# Editing a minibinder against a sensor histidine kinase

An arginine, flanked by hydrophobic residues on a strand, stands out at this site on the two-component sensor histidine kinase of Acetivibrio straminisolvens. Every structure and binding effect described here is computed, not measured.

Target sequence: MEYVLDSNYNTMISIGNNLNVEFEVVDTMSQLIMTNSNVIEYLRDRGHENTRINNNAITAMYDISTKFNYVSSIYIFKEYKEYIHISRHLTNVDLNLVYSSLWRKEILEKRGACVIRVNGHGAFKKKFGEPLISVIRVINDIDTQKPIGIIVINLNIDILKNSFNDMTSDDRNFWYYAGGKIF

Starting 73-residue minibinder: MSERERELFEFVLREVERLIERGIEPEDVDDELLEIYDRIAEEFPDLSSRTLVIFYLIAKFIVKAYLKRRKRR

Predicted structure:
Amino acid sequence: MEYVLDSNYNTMISIGNNLNVEFEVVDTMSQLIMTNSNVIEYLRDRGHENTRINNNAITAMYDISTKFNYVSSIYIFKEYKEYIHISRHLTNVDLNLVYSSLWRKEILEKRGACVIRVNGHGAFKKKFGEPLISVIRVINDIDTQKPIGIIVINLNIDILKNSFNDMTSDDRNFWYYAGGKIF
Amino acid sequence: MSERERELFEFVLREVERLIERGIEPEDVDDELLEIYDRIAEEFPDLSSRTLVIFYLIAKFIVKAYLKRRKRR
């Protein structure tokens, strides 16, 4: 009994640590994207439909993210409900929610630190499949220190968890003990 | 792991146990886990969004492992 409980705790700690590592990787990816010169040019291009500027930013987002197969989509939102994205799956975006003060409140309060939410706190839903994990941060203009955009990186949980399958494969003690205490 | 994170862990395990004991169907898993996520956020508003999502994912992995094992029987 004591061995089973200790093993479950160690397994949970290991899963948590691996998830933390992956979230740090995504945090680093978001920083690479938001400091990219083509992305900065897009963010500073106030409300104009410049196809060259948009395509250059989209290409940079794609190139940076291509090594991370668990990335389902990336969005960069700027003023006037304008945005660019890359997406691997059909995802519905609630633009009214994204641009609402309620949705943005926590993100702005973090002043550039990441906020992590399931389905972007309702802003994103896949039409089919499991919920997304959204890593969200405000992009501030370095000169004015005012928000100029929001970046969202949506993660596919099924692909992300594949690195953890071996860690949860020995579940005979962990799950069968779930009818009693698990600590 | 902090004391507050231990409380969250214990809360998550109790919620998952209740879910399993009710006889969860595979098609209901996502909705039930989202309900657990909402309760986590309500009960632990002092913990970071990152921490809350990690424990939501832990709950998800437990439930999915349970369903996989139940299916083999």

Each round edits the working design, the best so far, and is judged against it.

## Round 1: lysine 60 to arginine

Say we make this edit. Gain, loss, or no real change in binding?

Prediction: Gain. On binder helix 3, Lys60 forms a salt bridge with target Glu130 and touches target Ile157. Arginine keeps only the Ile157 contact in this model, so the contacts do not explain the gain. The edit is carried forward.

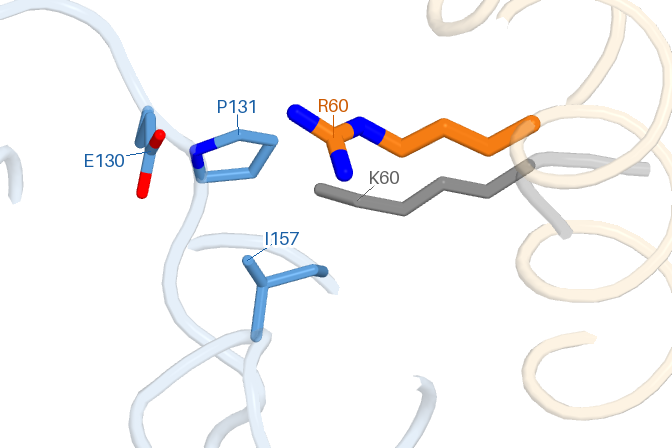
Lysine 60 (old side chain, gray) to arginine (new, orange), with target Glu130, Pro131 and Ile157 (blue). In every panel, a dashed line is a polar contact in that particular model; a bond that most other predictions lack is treated as absent in the text.

## Round 2: alanine 65 to asparagine

Would this edit be a step backward?

Prediction: No, more like standing still. Ala65 on binder helix 3 rests against target Trp175, which the more polar asparagine only grazes. The working design stays.

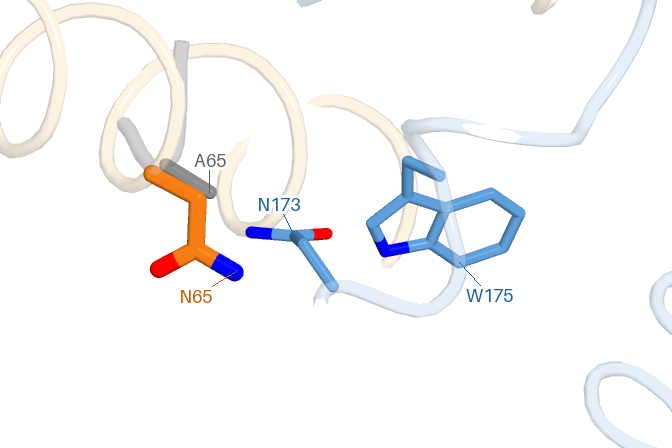
Alanine 65 to asparagine, with target Asn173 and Trp175.

## Round 3: tyrosine 37 to histidine, isoleucine 54 to alanine

Tighter or looser binding after this pair?

Prediction: Looser. On binder helix 2, histidine keeps tyrosine's contact with target Val118. On helix 3, Ile54 lies against target Gly16 and Leu19, while alanine scarcely reaches Leu19. Lost hydrophobic packing is a plausible cause, though neither edit is isolated. Both are dropped.

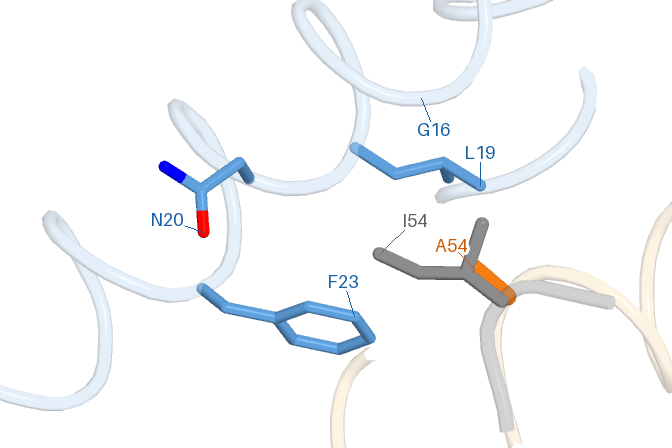
Isoleucine 54 to alanine, with target Gly16, Leu19 and Phe23.

## Round 4: glutamate 17 to arginine

Is this variant worth synthesizing for tighter binding?

Prediction: Probably not; binding looks unchanged. Glu17 on binder helix 1 has no stable partner. Arginine reaches target Gly179 and binder Leu13 meets target Tyr177, to no evident benefit. The edit is set aside.

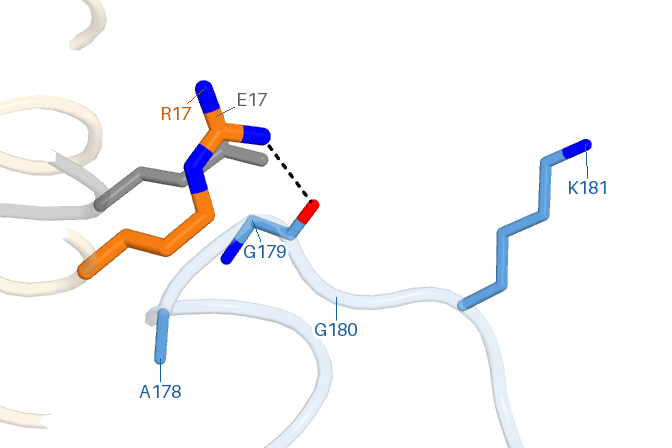
Glutamate 17 to arginine, with target Gly179 and Lys181.

## Round 5: glutamate 17 to arginine, isoleucine 20 to tyrosine

Does this variant show enhanced affinity over the working design?

Prediction: No, comparable. Binder Arg17 only skims target residues 178 to 180, and tyrosine gives up binder Ile20's contact with target Phe183. Binder Phe9 picks up target Phe174. Neither edit is kept.

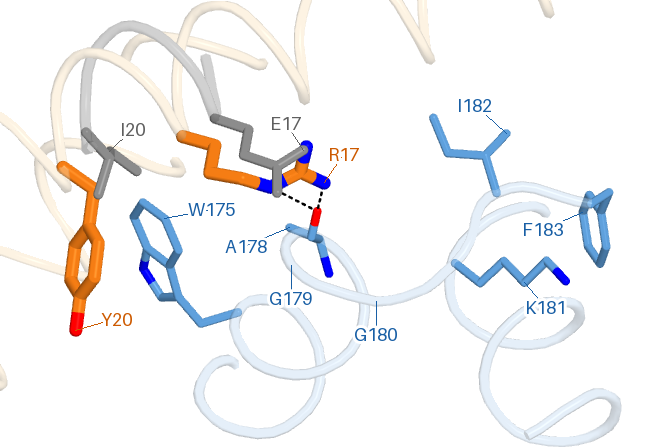
Glutamate 17 to arginine and isoleucine 20 to tyrosine, with target Gly179 and Phe183.

## Round 6: leucine 52 to glutamine, phenylalanine 61 to leucine

Say we build both into binder helix 3. Gain, loss, or no real change?

Prediction: Gain. Binder Leu52 makes no lasting contact, whereas glutamine's amide hydrogen-bonds to target Arg117. Binder position 61 trades target Phe164 and Trp175 for Ile15 and Lys161. Either edit could be responsible, and both are carried forward.

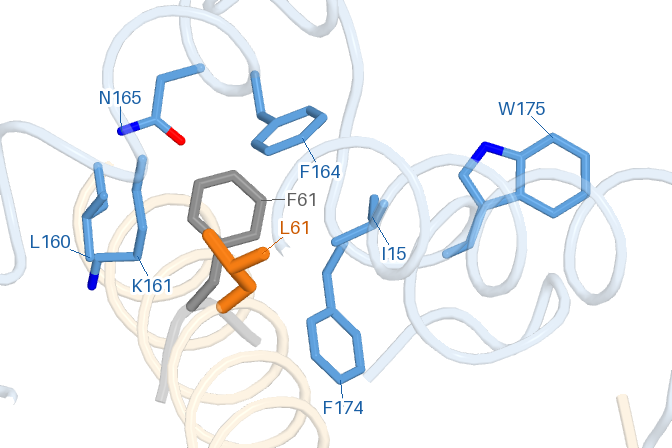
Phenylalanine 61 to leucine, with target Ile15, Lys161, Phe164 and Trp175.

## Round 7: isoleucine 20 to phenylalanine, leucine 34 to arginine, isoleucine 62 to glutamate, tyrosine 66 to tryptophan

Would this set be a step backward?

Prediction: Yes, binding worsens. Binder Leu34 sits against target Val118 and Pro131, while arginine merely brushes Val118. Glutamate loses binder Ile62's contact with target Phe174, and the binder shifts position. Its residues 20 and 66 are unengaged before and after, so charge at hydrophobic contacts is the likelier problem. The set is dropped.

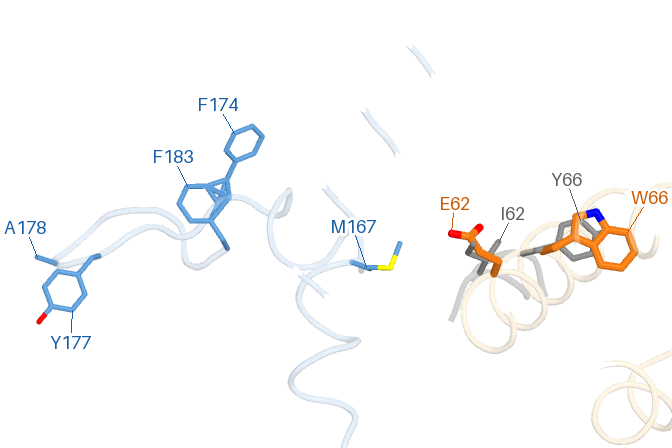
Isoleucine 62 to glutamate and tyrosine 66 to tryptophan, with target Phe174 and Phe183.

## Round 8: glutamate 17 to arginine, arginine 69 to alanine

Tighter or looser after these two?

Prediction: Neither, really. Binder position 17 stays unengaged, and position 69 loses only a faint contact with target Asn173. A new salt bridge between binder Lys68 and target Asp171 brings no net gain. The working design stands.

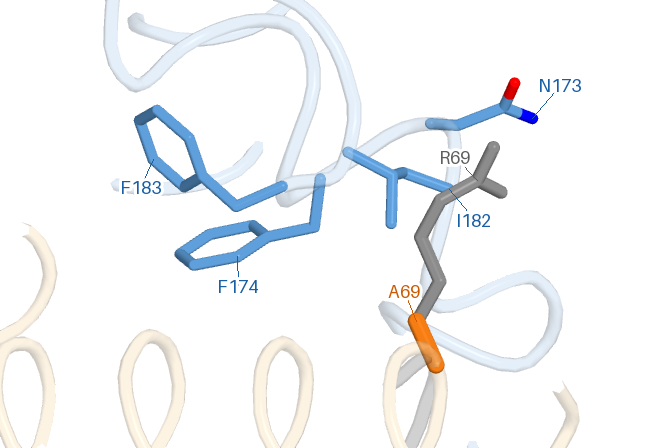
Arginine 69 to alanine, with target Asn173 and Phe174.

## Round 9: methionine 1 to isoleucine, phenylalanine 9 to isoleucine, glutamine 52 to aspartate, arginine 72 to glutamine

Is this variant worth making for tighter binding?

Prediction: No, it probably binds worse. Both isoleucines retain the earlier contacts around target Tyr9, and binder position 72 has little to lose. But aspartate fails to replace glutamine's hydrogen bond to target Arg117, despite its complementary charge, perhaps because it is shorter. Binder Arg6 also loses its hydrogen bond to target Tyr9. No single edit can be blamed, and none is kept.

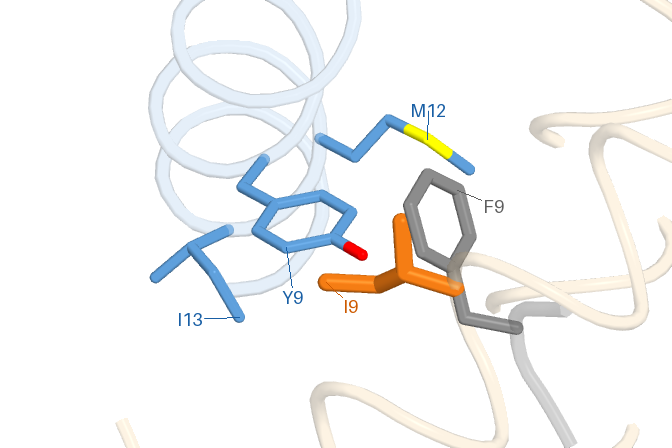
Phenylalanine 9 to isoleucine, with target Tyr9, Met12 and Ile13.

## Round 10: serine 49 to isoleucine, glutamine 52 to isoleucine, isoleucine 54 to methionine, arginine 69 to lysine

Does this combination enhance affinity?

Prediction: No, it is greatly diminished. The binder cannot be placed reliably, so its new contacts are unknown. In the working design, Ser49 hydrogen-bonds to the backbone of target Ile116, and Gln52 to target Arg117. Isoleucine side chains can make neither bond, which may contribute. All four edits are discarded.

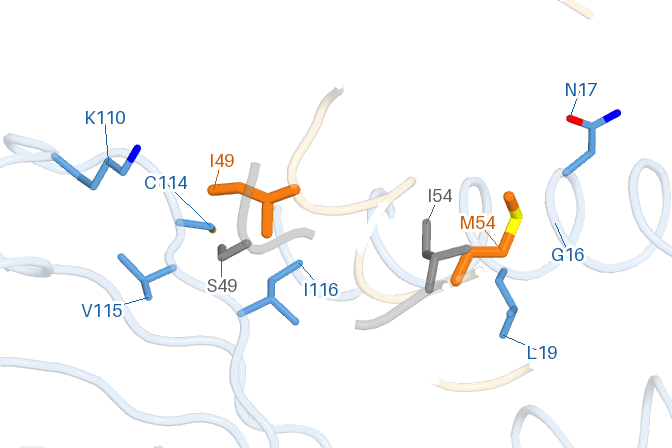
Isoleucine 54 to methionine and serine 49 to isoleucine, with target Leu19 and Ile116.

## Round 11: serine 49 to leucine

Say we make just this edit. Gain, loss, or no real change?

Prediction: A large loss. Leucine touches target Glu106 and Arg117 but forfeits serine's hydrogen bond to the target Ile116 backbone. Binder Gln52 also loses its bond to target Arg117. This spot on helix 3 appears to need a small hydroxyl side chain that fits close to the strand. Serine stays.

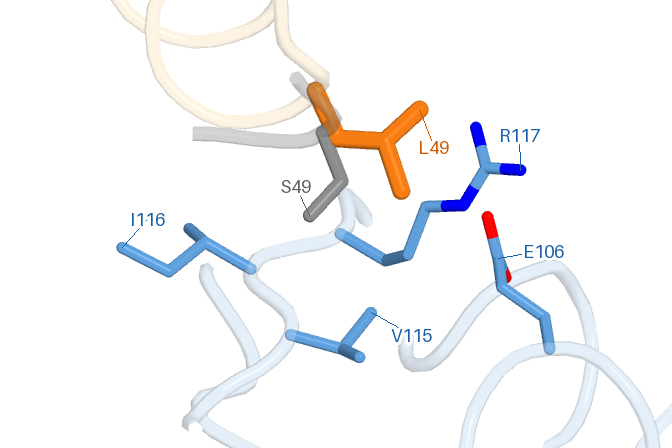
Serine 49 to leucine, with target Glu106, Ile116 and Arg117.

## Round 12: phenylalanine 9 to tyrosine, leucine 34 to serine, tyrosine 37 to histidine, serine 49 to alanine

Would these edits set the binder back?

Prediction: Yes, binding worsens sharply. Binder position 9 keeps its partners, but position 34 releases target Val118 and Pro131. Binder His37 and Ala49 lack their predecessors' hydrogen bonds to the target backbone at Val118 and Ile116. A weakened hold on this strand probably explains the result, though each edit's share is unknown. None is kept.

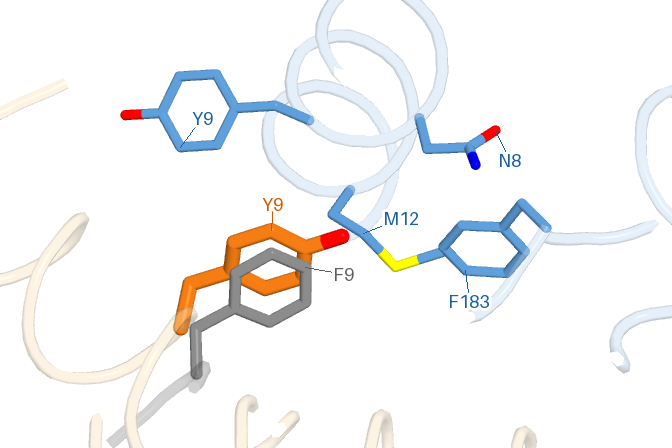
Phenylalanine 9 to tyrosine, with target Tyr9 and Met12.

## Round 13: glutamate 17 to arginine, isoleucine 20 to arginine

Tighter or looser with these two arginines?

Prediction: Neither, really. Both original residues lack stable contacts here. Binder Arg17 just grazes target Ile182 and binder Arg20 finds no partner, suggesting that this part of helix 1 is peripheral. The working design is unchanged.

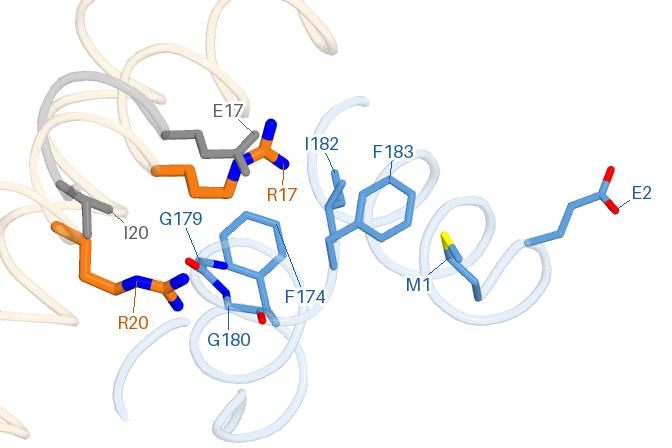
Isoleucine 20 to arginine and glutamate 17 to arginine, with target Ile182 and Phe183.

## Round 14: leucine 33 to methionine, alanine 41 to valine, alanine 65 to asparagine, arginine 69 to alanine

Is this variant worth synthesizing for tighter binding?

Prediction: Yes, likely worth it. On binder helix 2, Val41 edges up to target Arg117, and Tyr37 gains a hydrogen bond to that arginine. Binder Asn65 settles against target Trp175, where alanine only brushes Phe174. Binder Met33 and Ala69 make no lasting contact. The edits at 65 and 69 bring no gain in rounds 2 and 8, hinting at helix 2 without proving its role. All four are carried forward.

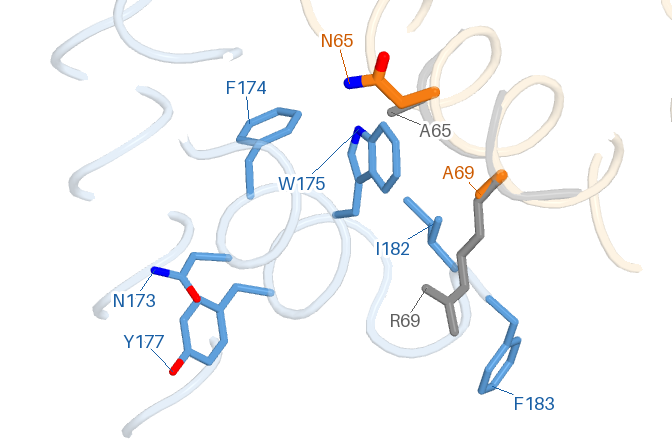
Arginine 69 to alanine and alanine 65 to asparagine, with target Asn173, Phe174 and Trp175.

## Round 15: lysine 64 to alanine

Does this variant show enhanced affinity?

Prediction: No, comparable. Alanine removes a salt bridge from binder helix 3 to target Glu130, and binder Arg60 stops resting on that glutamate. The bridge seems dispensable, as charge pairs competing with water often are. The edit is not adopted.

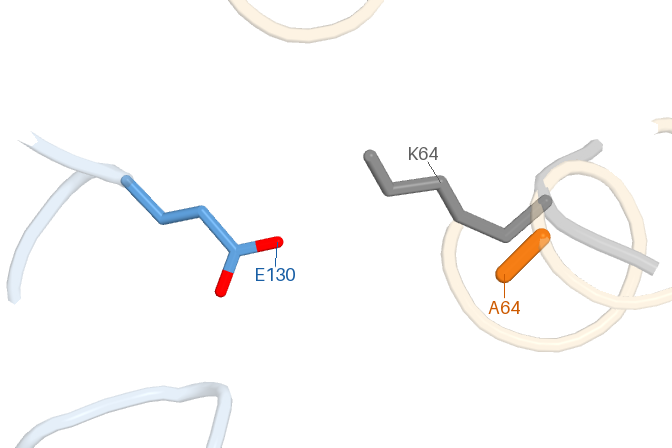
Lysine 64 to alanine, with target Glu130.

## Round 16: tyrosine 66 to glutamine

Say we introduce this edit. Gain, loss, or no real change?

Prediction: No real change. Tyr66 on binder helix 3 has no consistent partner, while glutamine meets target Trp175 and Phe183. The added contacts bring no apparent advantage, and tyrosine stays.

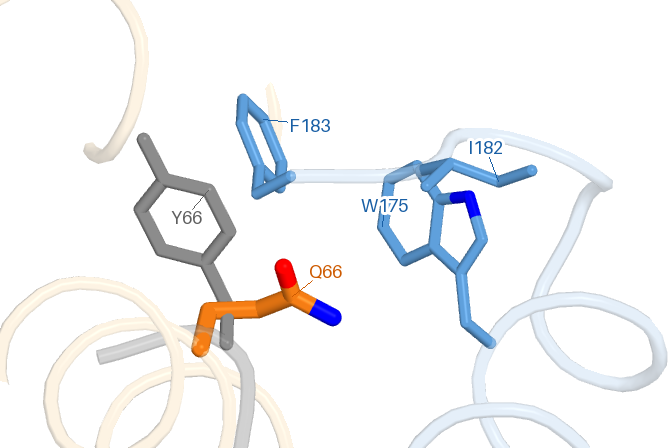
Tyrosine 66 to glutamine, with target Trp175 and Phe183.

## What this target wants

The best design comes from round 14 and includes the edits of rounds 1 and 6. It is predicted to bind far better than the start, with a confidently modelled interface.

Final sequence: MSERERELFEFVLREVERLIERGIEPEDVDDEMLEIYDRIVEEFPDLSSRTQVIFYLIARLIVKNYLKARKRR

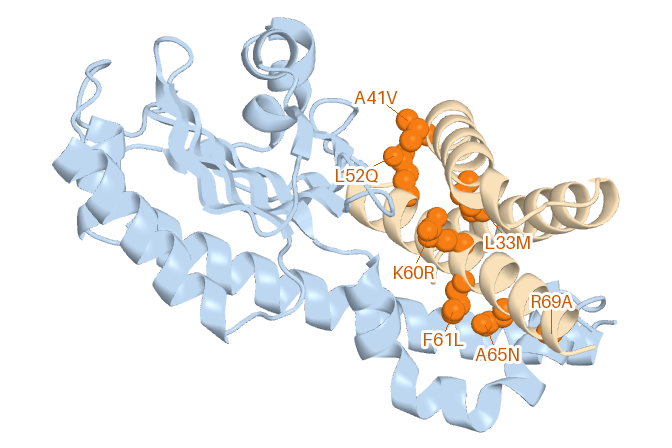
The final complex, with the target pale blue, the binder pale orange and side chains that differ from the start as orange spheres.

Above all, the predictions favor a close polar fit along the target strand from Ile116 to Val118. Binder Ser49, the best-supported requirement, bonds to its backbone, Gln52 offers an amide to target Arg117, and binder Tyr37 reaches both backbone and arginine.

Around these bonds, they favor hydrophobic binder side chains: Leu34 against target Val118 and Pro131, Ile54 against target Leu19 and Phe23, and Ile62 against target Ala178, although that evidence comes from combined edits. Arginine is preferred to lysine at binder position 60.

The predictions disfavor hydrophobic bulk at binder position 49 and combinations that shrink or charge the hydrophobic contacts. Edits at binder positions 17, 20, 64 and 66 show little predicted benefit, even when they add contacts.